Antibody Fv variants against bacterial 3-dehydroquinate dehydratase

Target, 3-dehydroquinate dehydratase: MKLLIMNGPNLNLLGQREKDIYGERSFDSYLQELKGMFPEVELDYFQSNVEGELINRIHEARGVYNGVILNAGGYTHTSVALADAIGGVQELVPVVEVHISCILAREEFRHISLIAPKCKGSVMGFGLDSYRLAILSFL

Starting Fv: VH: EVQLVQSGAEVKKPGSSVKVSCKASGYTSNLYTMHWVRQAPGQGLEWIGHIIPLFDKTKYNQKFKDRATLTVDKSTSTAYMELSSLRSEDTAVYYCARSHLLSEDDAFKVWGQGTLVTVSS VL: DIQMTQSPSSVSASVGDRVTITCKASQSIGFMLAWYQQKPGKSPKLLIYKVMGLASGVPSRFSDSGSGTDFTLTISSLQPEDFATYFCQQHYGGTATFGGGTKVEIK

Predicted structure:
């Protein structure tokens, strides 16, 4: 089984690169742990702050990946274009959306996910463990 | 890196209004939430409210709801906080601070230098 | 509004001491909590956003624990640069209220 993990924008790009989600480890370090937990799953990783690059990568997943695990960040609530891209591939490449925080505990505009109706499911609020739970959902 | 530069100190009489500005430099977009926080001398931090320019939405701490007005001039990347019916207990340093709309966290990572507002009779 | 009750209001401590600061929310805020450090004459600085961990450049002697209503910031071995005022902040539902602050002073 081959899965693509996609991370959307790091909002600290307004003049600096966001550091690790947990101060002592990078997402790359966490990705290696995930690969160790799931040795029979081929895990690829892509990160972009650019909406169009996320869209293109979802299109490119067709015929390559069995599923996509997507943390779209704030594009979750704002990007109709990303939602349409997910919907366009959903019968061939199911997408599971992930959030580190529970979006219902954030601002009101974040309570609506434009992408969730096009996804296989959603996992949120477990910190980095949300990604592991999303991998399990494909097994 | 975004820097937030606030307007200079002000001395006001009770009953008047003050309008503090906060200008972003270097990096401009509508993809942020601007927060306003005050700190009376020797006291703690008190959140006044926020504005989300992309949606033209504001939210206020109930304590300030009837006296505070938050606005943004998008063309100049300048946020404003106006506080009316000033009293002596409104004497404080007023900070602007930003979180980014697309972030997974709501942390206030960029702060202005603060603006001292003194209200004296 | 969600009230944040922070204690103690001040701590007198020596370099190397373990310092514990507590914060209690008036209702459950889940994990929606942050900690800030403020030195005299300076703007506050983010230390920890609970679900994200330590902010960039914050040393590992800072840690937090708790969820729901009860939260704790710990400095495992106090350093000279850690004498400051510390604030908790809730972020539940888009509001952003602060605790009353804890001043950590030299003993």
């Amino acid at each position: 089984m081959k899965l693509l993990i996609m991370n959307g924008p790091n909002l600290n790009l307004l003049g600096q690169r966001e550091k690790d989600i947990y101060g002592e480890r990078s997402f790359d370090s966490y990705l290696q742990e995930l690969k160790g937990m799931f040795p029979e799953v081929e895990l690829d990783y892509f990160q972009s702050n650019v909406e169009g690059e996320l869209i293109n990568r979802i299109h490119e997943a067709r015929g390559v990946y069995n599923g996509v695990i997507l943390n779209a960040g704030g594009y979750t609530h704002t990007s109709v274009a990303l939602a349409d891209a997910i919907g366009g591939v959903q019968e061939l490449v199911p997408v599971v959306e992930v959030h580190i925080s529970c979006i219902l505990a954030r601002e009101e505009f974040r309570h609506i996910s434009l992408i969730a109706p096009k996804c296989k499911g959603s996992v949120m609020g477990f910190g980095l463990d949300s990604y592991r739970l999303a991998i399990l959902s494909f097994l | 890196e975004v820097q937030l530069v606030q307007s200079g100190a002000e001395v006001k009489k009770p009953g008047s209004s003050v309008k503090v500005s906060c200008k972003a430099s270097g990096y401009t977009s509508n993809l942020y939430t601007m927060h306003w926080v005050r700190q009376a001398p020797g006291q703690g931090l008190e959140w006044i409210g926020h504005i989300i320019p992309l949606f033209d939405k504001t939210k206020y701490n109930q304590k300030f709801k009837d006296r505070a007005t938050l606005t943004v001039d998008k063309s100049t990347s300048t946020a404003y906080m106006e506080l009316s019916s000033l009293r002596s207990e409104d004497t404080a340093v007023y900070y602007c601070a930003r979180s980014h709309l697309l972030s997974e966290d709501d942390a206030f990572k960029v702060w202005g230098q603060g603006t001292l507002v003194t209200v004296s009779s | 509004d969600i009230q944040m009750t922070q204690s103690p209001s001040s701590v007198s401590a020596s370099v190397g001491d373990r310092v514990t600061i507590t914060c209690k929310a008036s209702q459950s805020i889940g994990f929606m909590l942050a900690w800030y450090q403020q030195k005299p004459g300076k703007s506050p600085k983010l230390l920890i956003y609970k679900v994200m961990g330590l902010a960039s450049g914050v040393p590992s002697r800072f840690s937090d624990s708790g969820s729901g209503t009860d939260f704790t910031l710990t400095i495992s071995s106090l350093q000279p640069e850690d004498f400051a005022t510390y604030f908790c902040q809730q972020h539940y539902g888009g509001t952003a209220t602060f605790g009353g602050g804890t001043k950590v002073e030299i003993k």

At the starting site, heavy-chain CDR-H3 reaches target Pro9, Asn71, Gly74, Tyr75 and Arg106. CDR-H2 rests on target Phe109, while the light chain meets target Ile100 and Ala105. All structures and binding outcomes here are computed, and none comes from an assay. Numbering is sequential along each chain. The baseline is the best design so far, initially the starting Fv.

Variant 1. Versus the baseline, heavy-chain p.His100Val + light-chain p.Gly93Ile + light-chain p.Gly94Gln is predicted to be a far weaker binder. Beforehand, heavy-chain His100 lies against target Leu14, and light-chain Gly93 hydrogen-bonds backbone to backbone with target Ala105. Replacing adjacent glycines may strain CDR-L3, but the variant cannot be placed reliably.

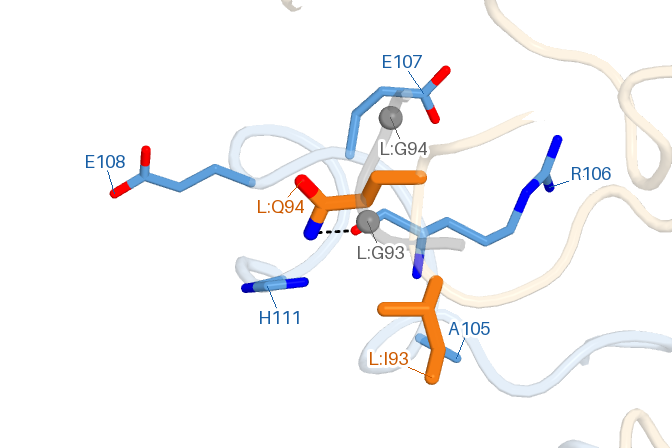
Light-chain p.Gly93Ile + p.Gly94Gln, with old residues gray, new ones orange, and target residues including Ala105, Arg106 and Glu107 blue. Each close-up shows one of several predicted models, with close polar atoms joined by dashes; the description keeps to bonds found in a majority of the models.

Variant 2. For heavy-chain p.Phe55Trp + p.Ser103Asp, the computed call on binding is unfavorable. Baseline Phe55 contacts target Phe109, and the backbone of heavy-chain Ser103 hydrogen-bonds to target Arg106. The new contacts are uncertain, so either the larger ring or the added charge could be responsible.

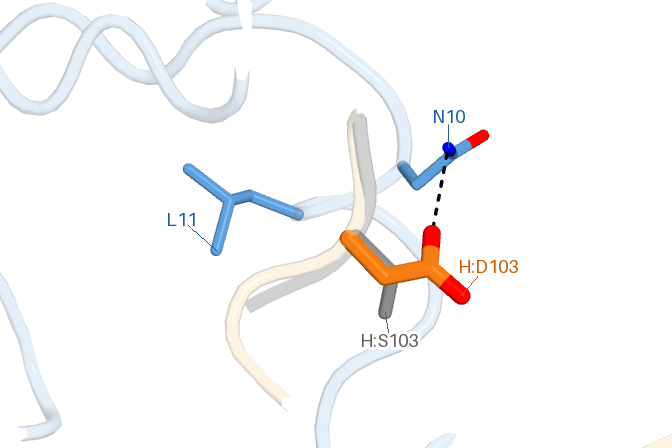
Heavy-chain p.Ser103Asp with target Asn10 and Leu11.

Variant 3. Predicted binding deteriorates after heavy-chain p.Ser103Lys + p.Lys109Gln. Heavy-chain Lys109 has no consistent target contact, whereas Ser103 sits in the interface. No dependable complex emerges, but together with variant 2, this hints that position 103 suits a small, neutral residue.

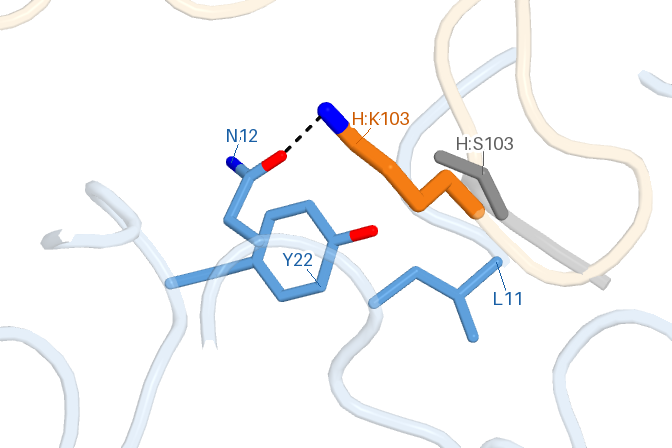
Heavy-chain p.Ser103Lys with target Leu11, Asn12 and Tyr22.

Variant 4. Heavy-chain p.Tyr27Lys + heavy-chain p.Asp106Leu + light-chain p.Gly53Ser is expected to bind far more weakly than the baseline. Heavy-chain Asp106 forms a salt bridge with target Arg106, though close to the like-charged target Glu107. The other two positions contact little or nothing. Leucine cannot keep the bridge, but without a reliable structure the cause stays open.

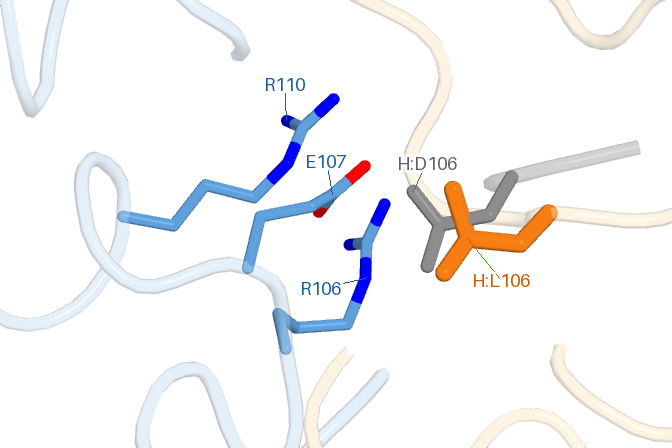
Heavy-chain p.Asp106Leu with target Arg106, Glu107 and Arg110.

Variant 5. The computed call on heavy-chain p.Leu31Tyr + light-chain p.Gly93Leu is favorable. Light-chain Leu93 keeps the backbone bond to target Ala105 and adds nonpolar packing there. The Fv shifts, and heavy-chain Asp105 gains a backbone hydrogen bond to target Arg106. Heavy-chain position 31 lacks a steady contact before and after, though an indirect contribution is possible. Both substitutions enter the baseline.

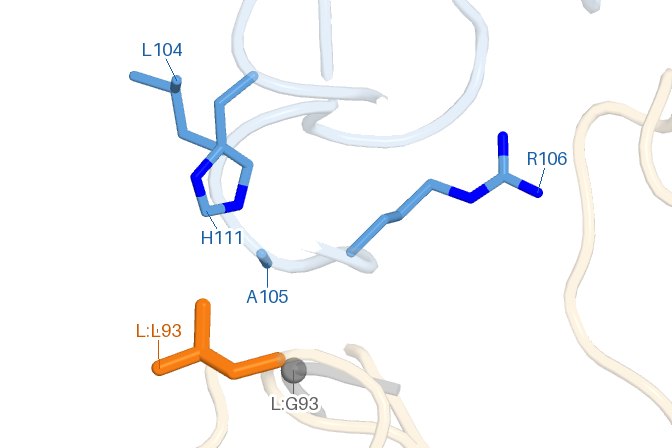
Light-chain p.Gly93Leu with target Leu104, Ala105 and Arg106.

Variant 6. Modelled binding declines after heavy-chain p.Ile52Ala + light-chain p.Leu93Gly. In the baseline, the isoleucine touches target Phe109 and the leucine touches target Ala105. Trimming both plausibly costs hydrophobic contact, although the resulting arrangement is uncertain.

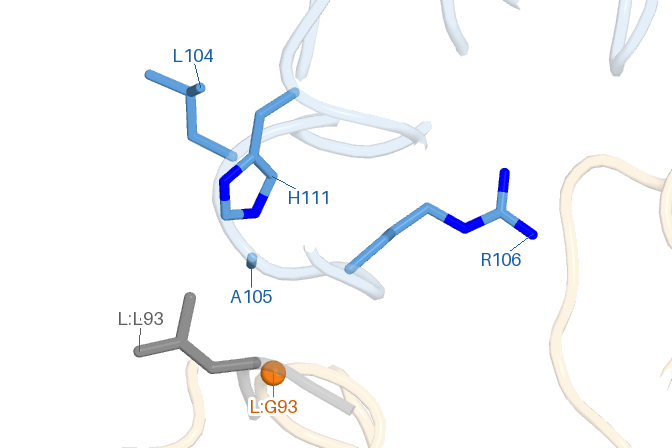
Light-chain p.Leu93Gly with target Leu104, Ala105 and Arg106.

Variant 7. Against the baseline, heavy-chain p.Phe55Arg + light-chain p.Leu54Phe is predicted to be much the weaker binder. Light-chain Leu54 has no lasting target contact, while heavy-chain Phe55 meets target Phe109. A charge beside that aromatic ring is the likelier problem, though no trustworthy model confirms it.

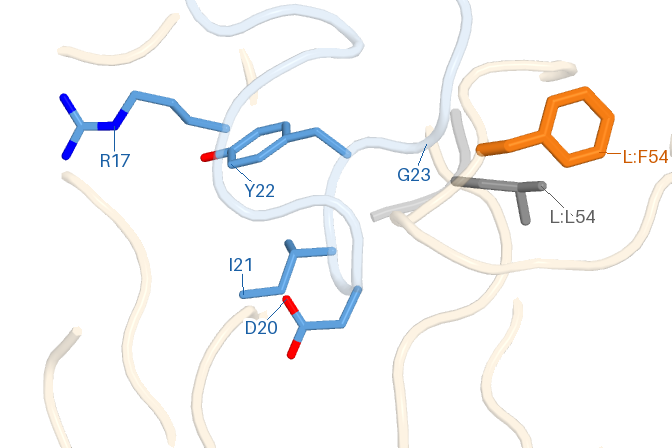
Light-chain p.Leu54Phe with target Arg17, Ile21 and Tyr22.

Variant 8. For heavy-chain p.Leu101Phe + light-chain p.Tyr49Asp, the prediction is strongly unfavorable. Heavy-chain Leu101 sits against target Phe109 and bonds through its backbone to target Arg110. Light-chain framework Tyr49 only grazes target Ser101. The variant's placement is unresolved, and both crowding and the new framework charge are possible causes.

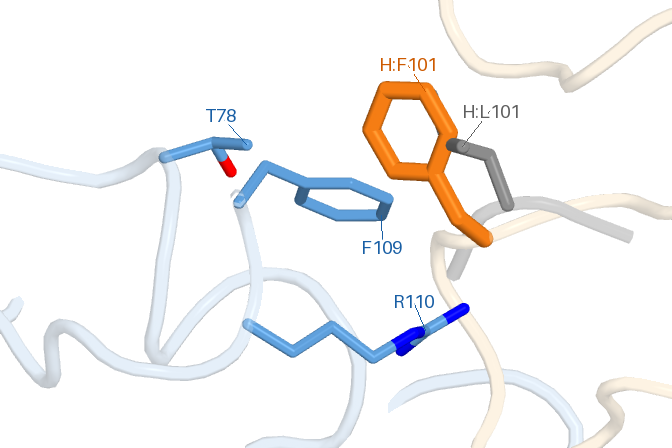
Heavy-chain p.Leu101Phe with target Thr78, Phe109 and Arg110.

Variant 9. Predicted binding deteriorates sharply after heavy-chain p.His100Tyr + heavy-chain p.Leu102Ile + light-chain p.Leu93Met. Heavy-chain Leu102 fits against target Pro9 and Gly74, sharing a backbone hydrogen bond with the latter, while heavy-chain His100 only brushes the target. Isoleucine's branch near the backbone might disturb that fit, but the new contacts are unknown and the three effects inseparable.

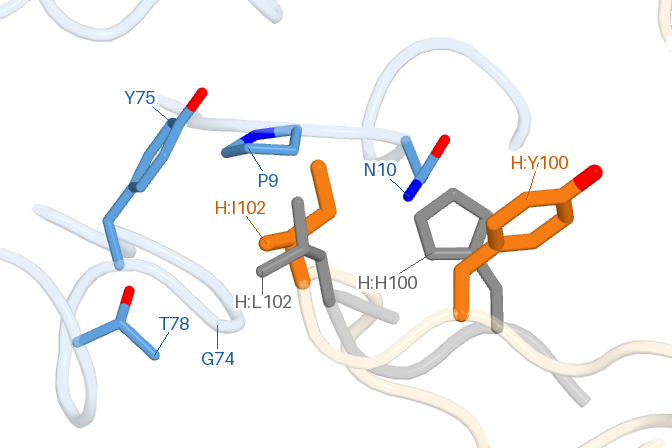
Heavy-chain p.His100Tyr + p.Leu102Ile with target Pro9, Asn10, Gly74 and Tyr75.

Variant 10. Versus the baseline, heavy-chain p.Phe55Leu + p.Asp105Glu is predicted to bind about equally well. Leucine preserves the contact with target Phe109, suggesting that a nonaromatic hydrophobe can serve. Glutamate merely skims target Arg106, where the aspartate makes a backbone hydrogen bond. Neither substitution is carried forward.

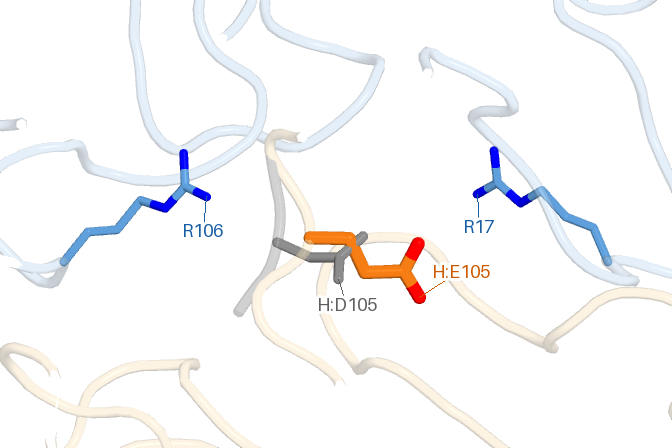
Heavy-chain p.Asp105Glu with target Arg17 and Arg106.

Variant 11. The computed call on heavy-chain p.Glu104Lys + light-chain p.Met32Ile is strongly unfavorable. Heavy-chain Glu104 lies against target Asn71 and His99 and hydrogen-bonds with target Ile100 and Ser101. Light-chain Met32 covers target Ala105. Charge reversal probably disrupts the polar network, though the variant has no reliable structure and isoleucine may contribute.

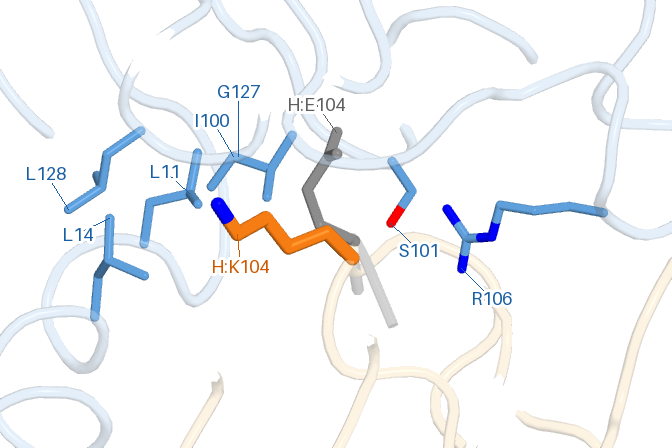
Heavy-chain p.Glu104Lys, overlaid on the baseline pose, with target Ile100, Ser101 and Arg106.

Variant 12. Modelled binding falls steeply after heavy-chain p.His100Thr + light-chain p.Tyr49Asp + light-chain p.Leu93Trp. Of the replaced residues, only the leucine makes substantial contact, at target Ala105. Tryptophan may be too bulky there, but the aspartate also appears in variant 8, and no clear binding geometry separates these explanations.

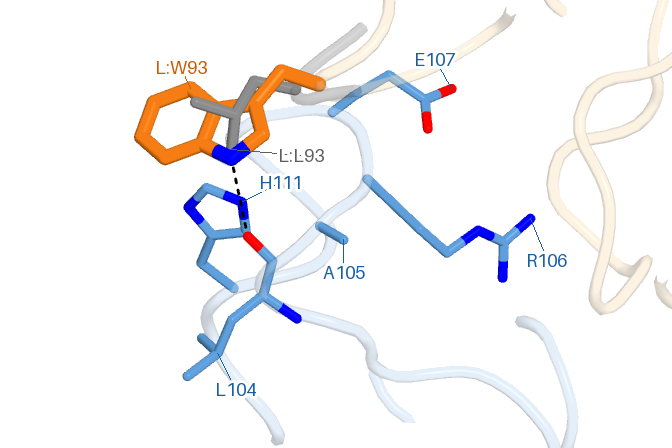
Light-chain p.Leu93Trp with target Ala105, Arg106 and His111.

Variant 13. Heavy-chain p.Ile52Ala + heavy-chain p.Asp106Pro + light-chain p.Leu93Gly is expected to bind more strongly than the baseline. Only the proline distinguishes it from variant 6, so it earns the credit in this background. It gives up the salt bridge and scarcely reaches target Arg106. The alanine still touches target Phe109, and the glycine keeps the bond to target Ala105. As the Fv shifts, heavy-chain Leu102 gains target Tyr75 and light-chain Phe31 gains target Ile100 and Ser101, while heavy-chain residues 103 to 105 lose backbone hydrogen bonds. Leucine in variant 4 also removes the charge near target Glu107, so proline may act mainly by reshaping CDR-H3. All three substitutions enter the baseline.

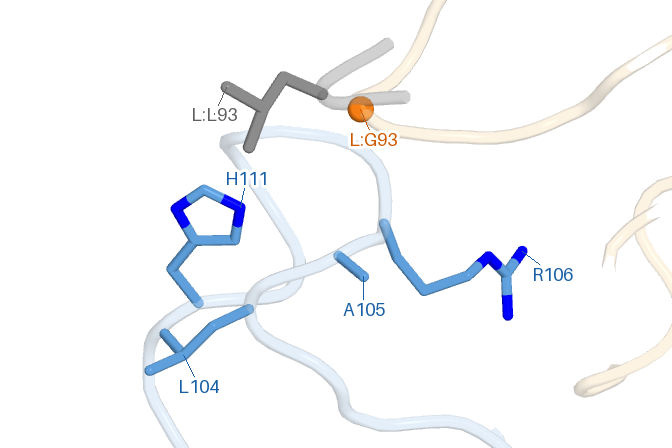
Light-chain p.Leu93Gly with target Ala105, Arg106 and His111.

Variant 14. For heavy-chain p.Thr33Ile + p.Leu54Phe, the computed call is favorable. Marginal contacts become real packing, with isoleucine on target Phe109 and phenylalanine on target Thr78. The larger nonpolar side chains probably fill spare room, though neither is tested alone. Heavy-chain Glu104 also trades hydrogen bonds with target His99 and Arg106 for one to the backbone of target Ser101. Both substitutions enter the baseline.

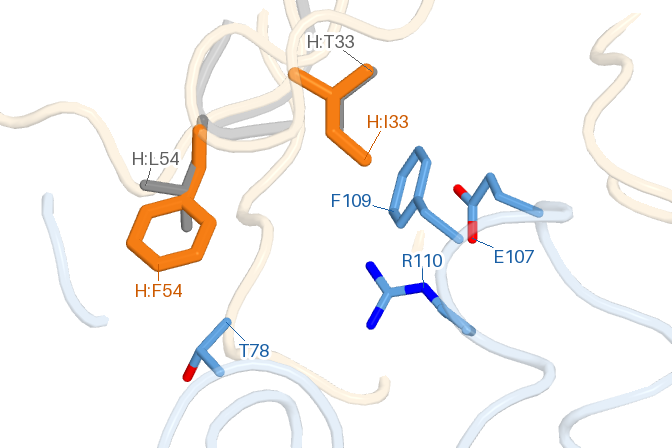
Heavy-chain p.Thr33Ile + p.Leu54Phe with target Thr78 and Phe109.

Variant 15. Predicted binding deteriorates greatly after heavy-chain p.Phe55Asn + p.Asp105Asn. Baseline Phe55 now spans target His77, Thr78 and Phe109, whereas heavy-chain Asp105 has no stable contact. Small, polar asparagine probably cannot replace the ring, although its contacts cannot be assigned.

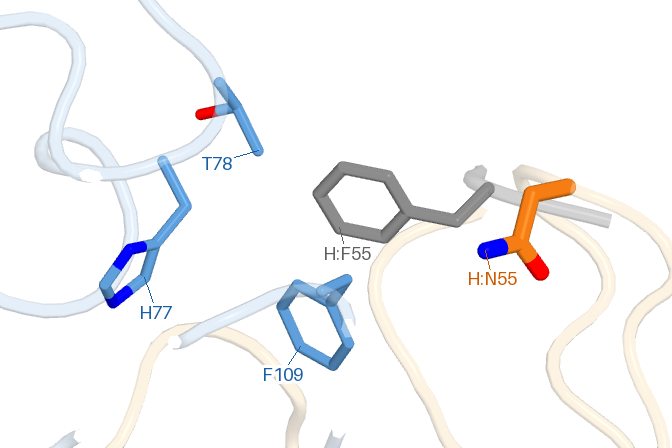
Heavy-chain p.Phe55Asn with target His77, Thr78 and Phe109.

The best design overall is variant 14, predicted to bind far better than the start and modelled with a confident interface. It carries heavy-chain p.Leu31Tyr + p.Thr33Ile + p.Ile52Ala + p.Leu54Phe + p.Asp106Pro, with the starting light chain.

Its sequence: VH: EVQLVQSGAEVKKPGSSVKVSCKASGYTSNYYIMHWVRQAPGQGLEWIGHIAPFFDKTKYNQKFKDRATLTVDKSTSTAYMELSSLRSEDTAVYYCARSHLLSEDPAFKVWGQGTLVTVSS VL: DIQMTQSPSSVSASVGDRVTITCKASQSIGFMLAWYQQKPGKSPKLLIYKVMGLASGVPSRFSDSGSGTDFTLTISSLQPEDFATYFCQQHYGGTATFGGGTKVEIK

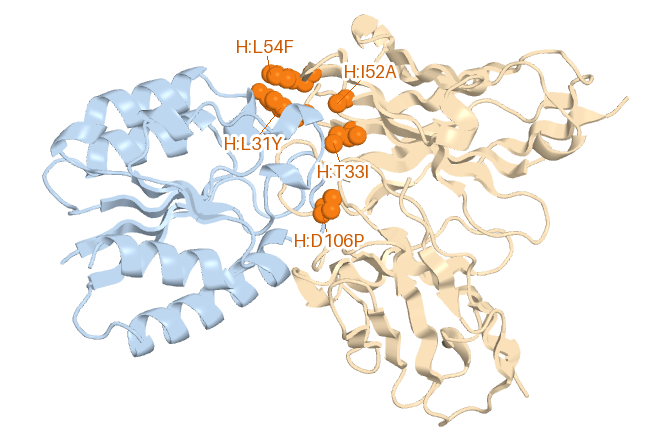
The final complex, with the target pale blue, the Fv pale orange and side chains that differ from the start as orange spheres.

The predictions favor a largely nonpolar cover over target Thr78 and Phe109, supplied by heavy-chain Tyr31, Ile33, Ala52, Phe54, Phe55 and Leu101. In CDR-H3, they favor Leu102 against target Pro9, Gly74 and Tyr75, Glu104 bonding to target Asn71, Ile100 and Ser101, and proline at position 106, even at the cost of a salt bridge. Hydrophobic light-chain Phe31 and Val51 cover target Ile100, while light-chain Met32 and Tyr92 cover target Ala105. Either glycine or leucine at light-chain position 93 keeps the backbone bond there.

The warnings are less certain, because substitutions come in groups. The predictions lean against charged, polar or oversized residues at heavy-chain position 55, replacement of heavy-chain Leu101 or Leu102, either charge at heavy-chain position 103, charge reversal at heavy-chain Glu104, and aspartate at light-chain position 49.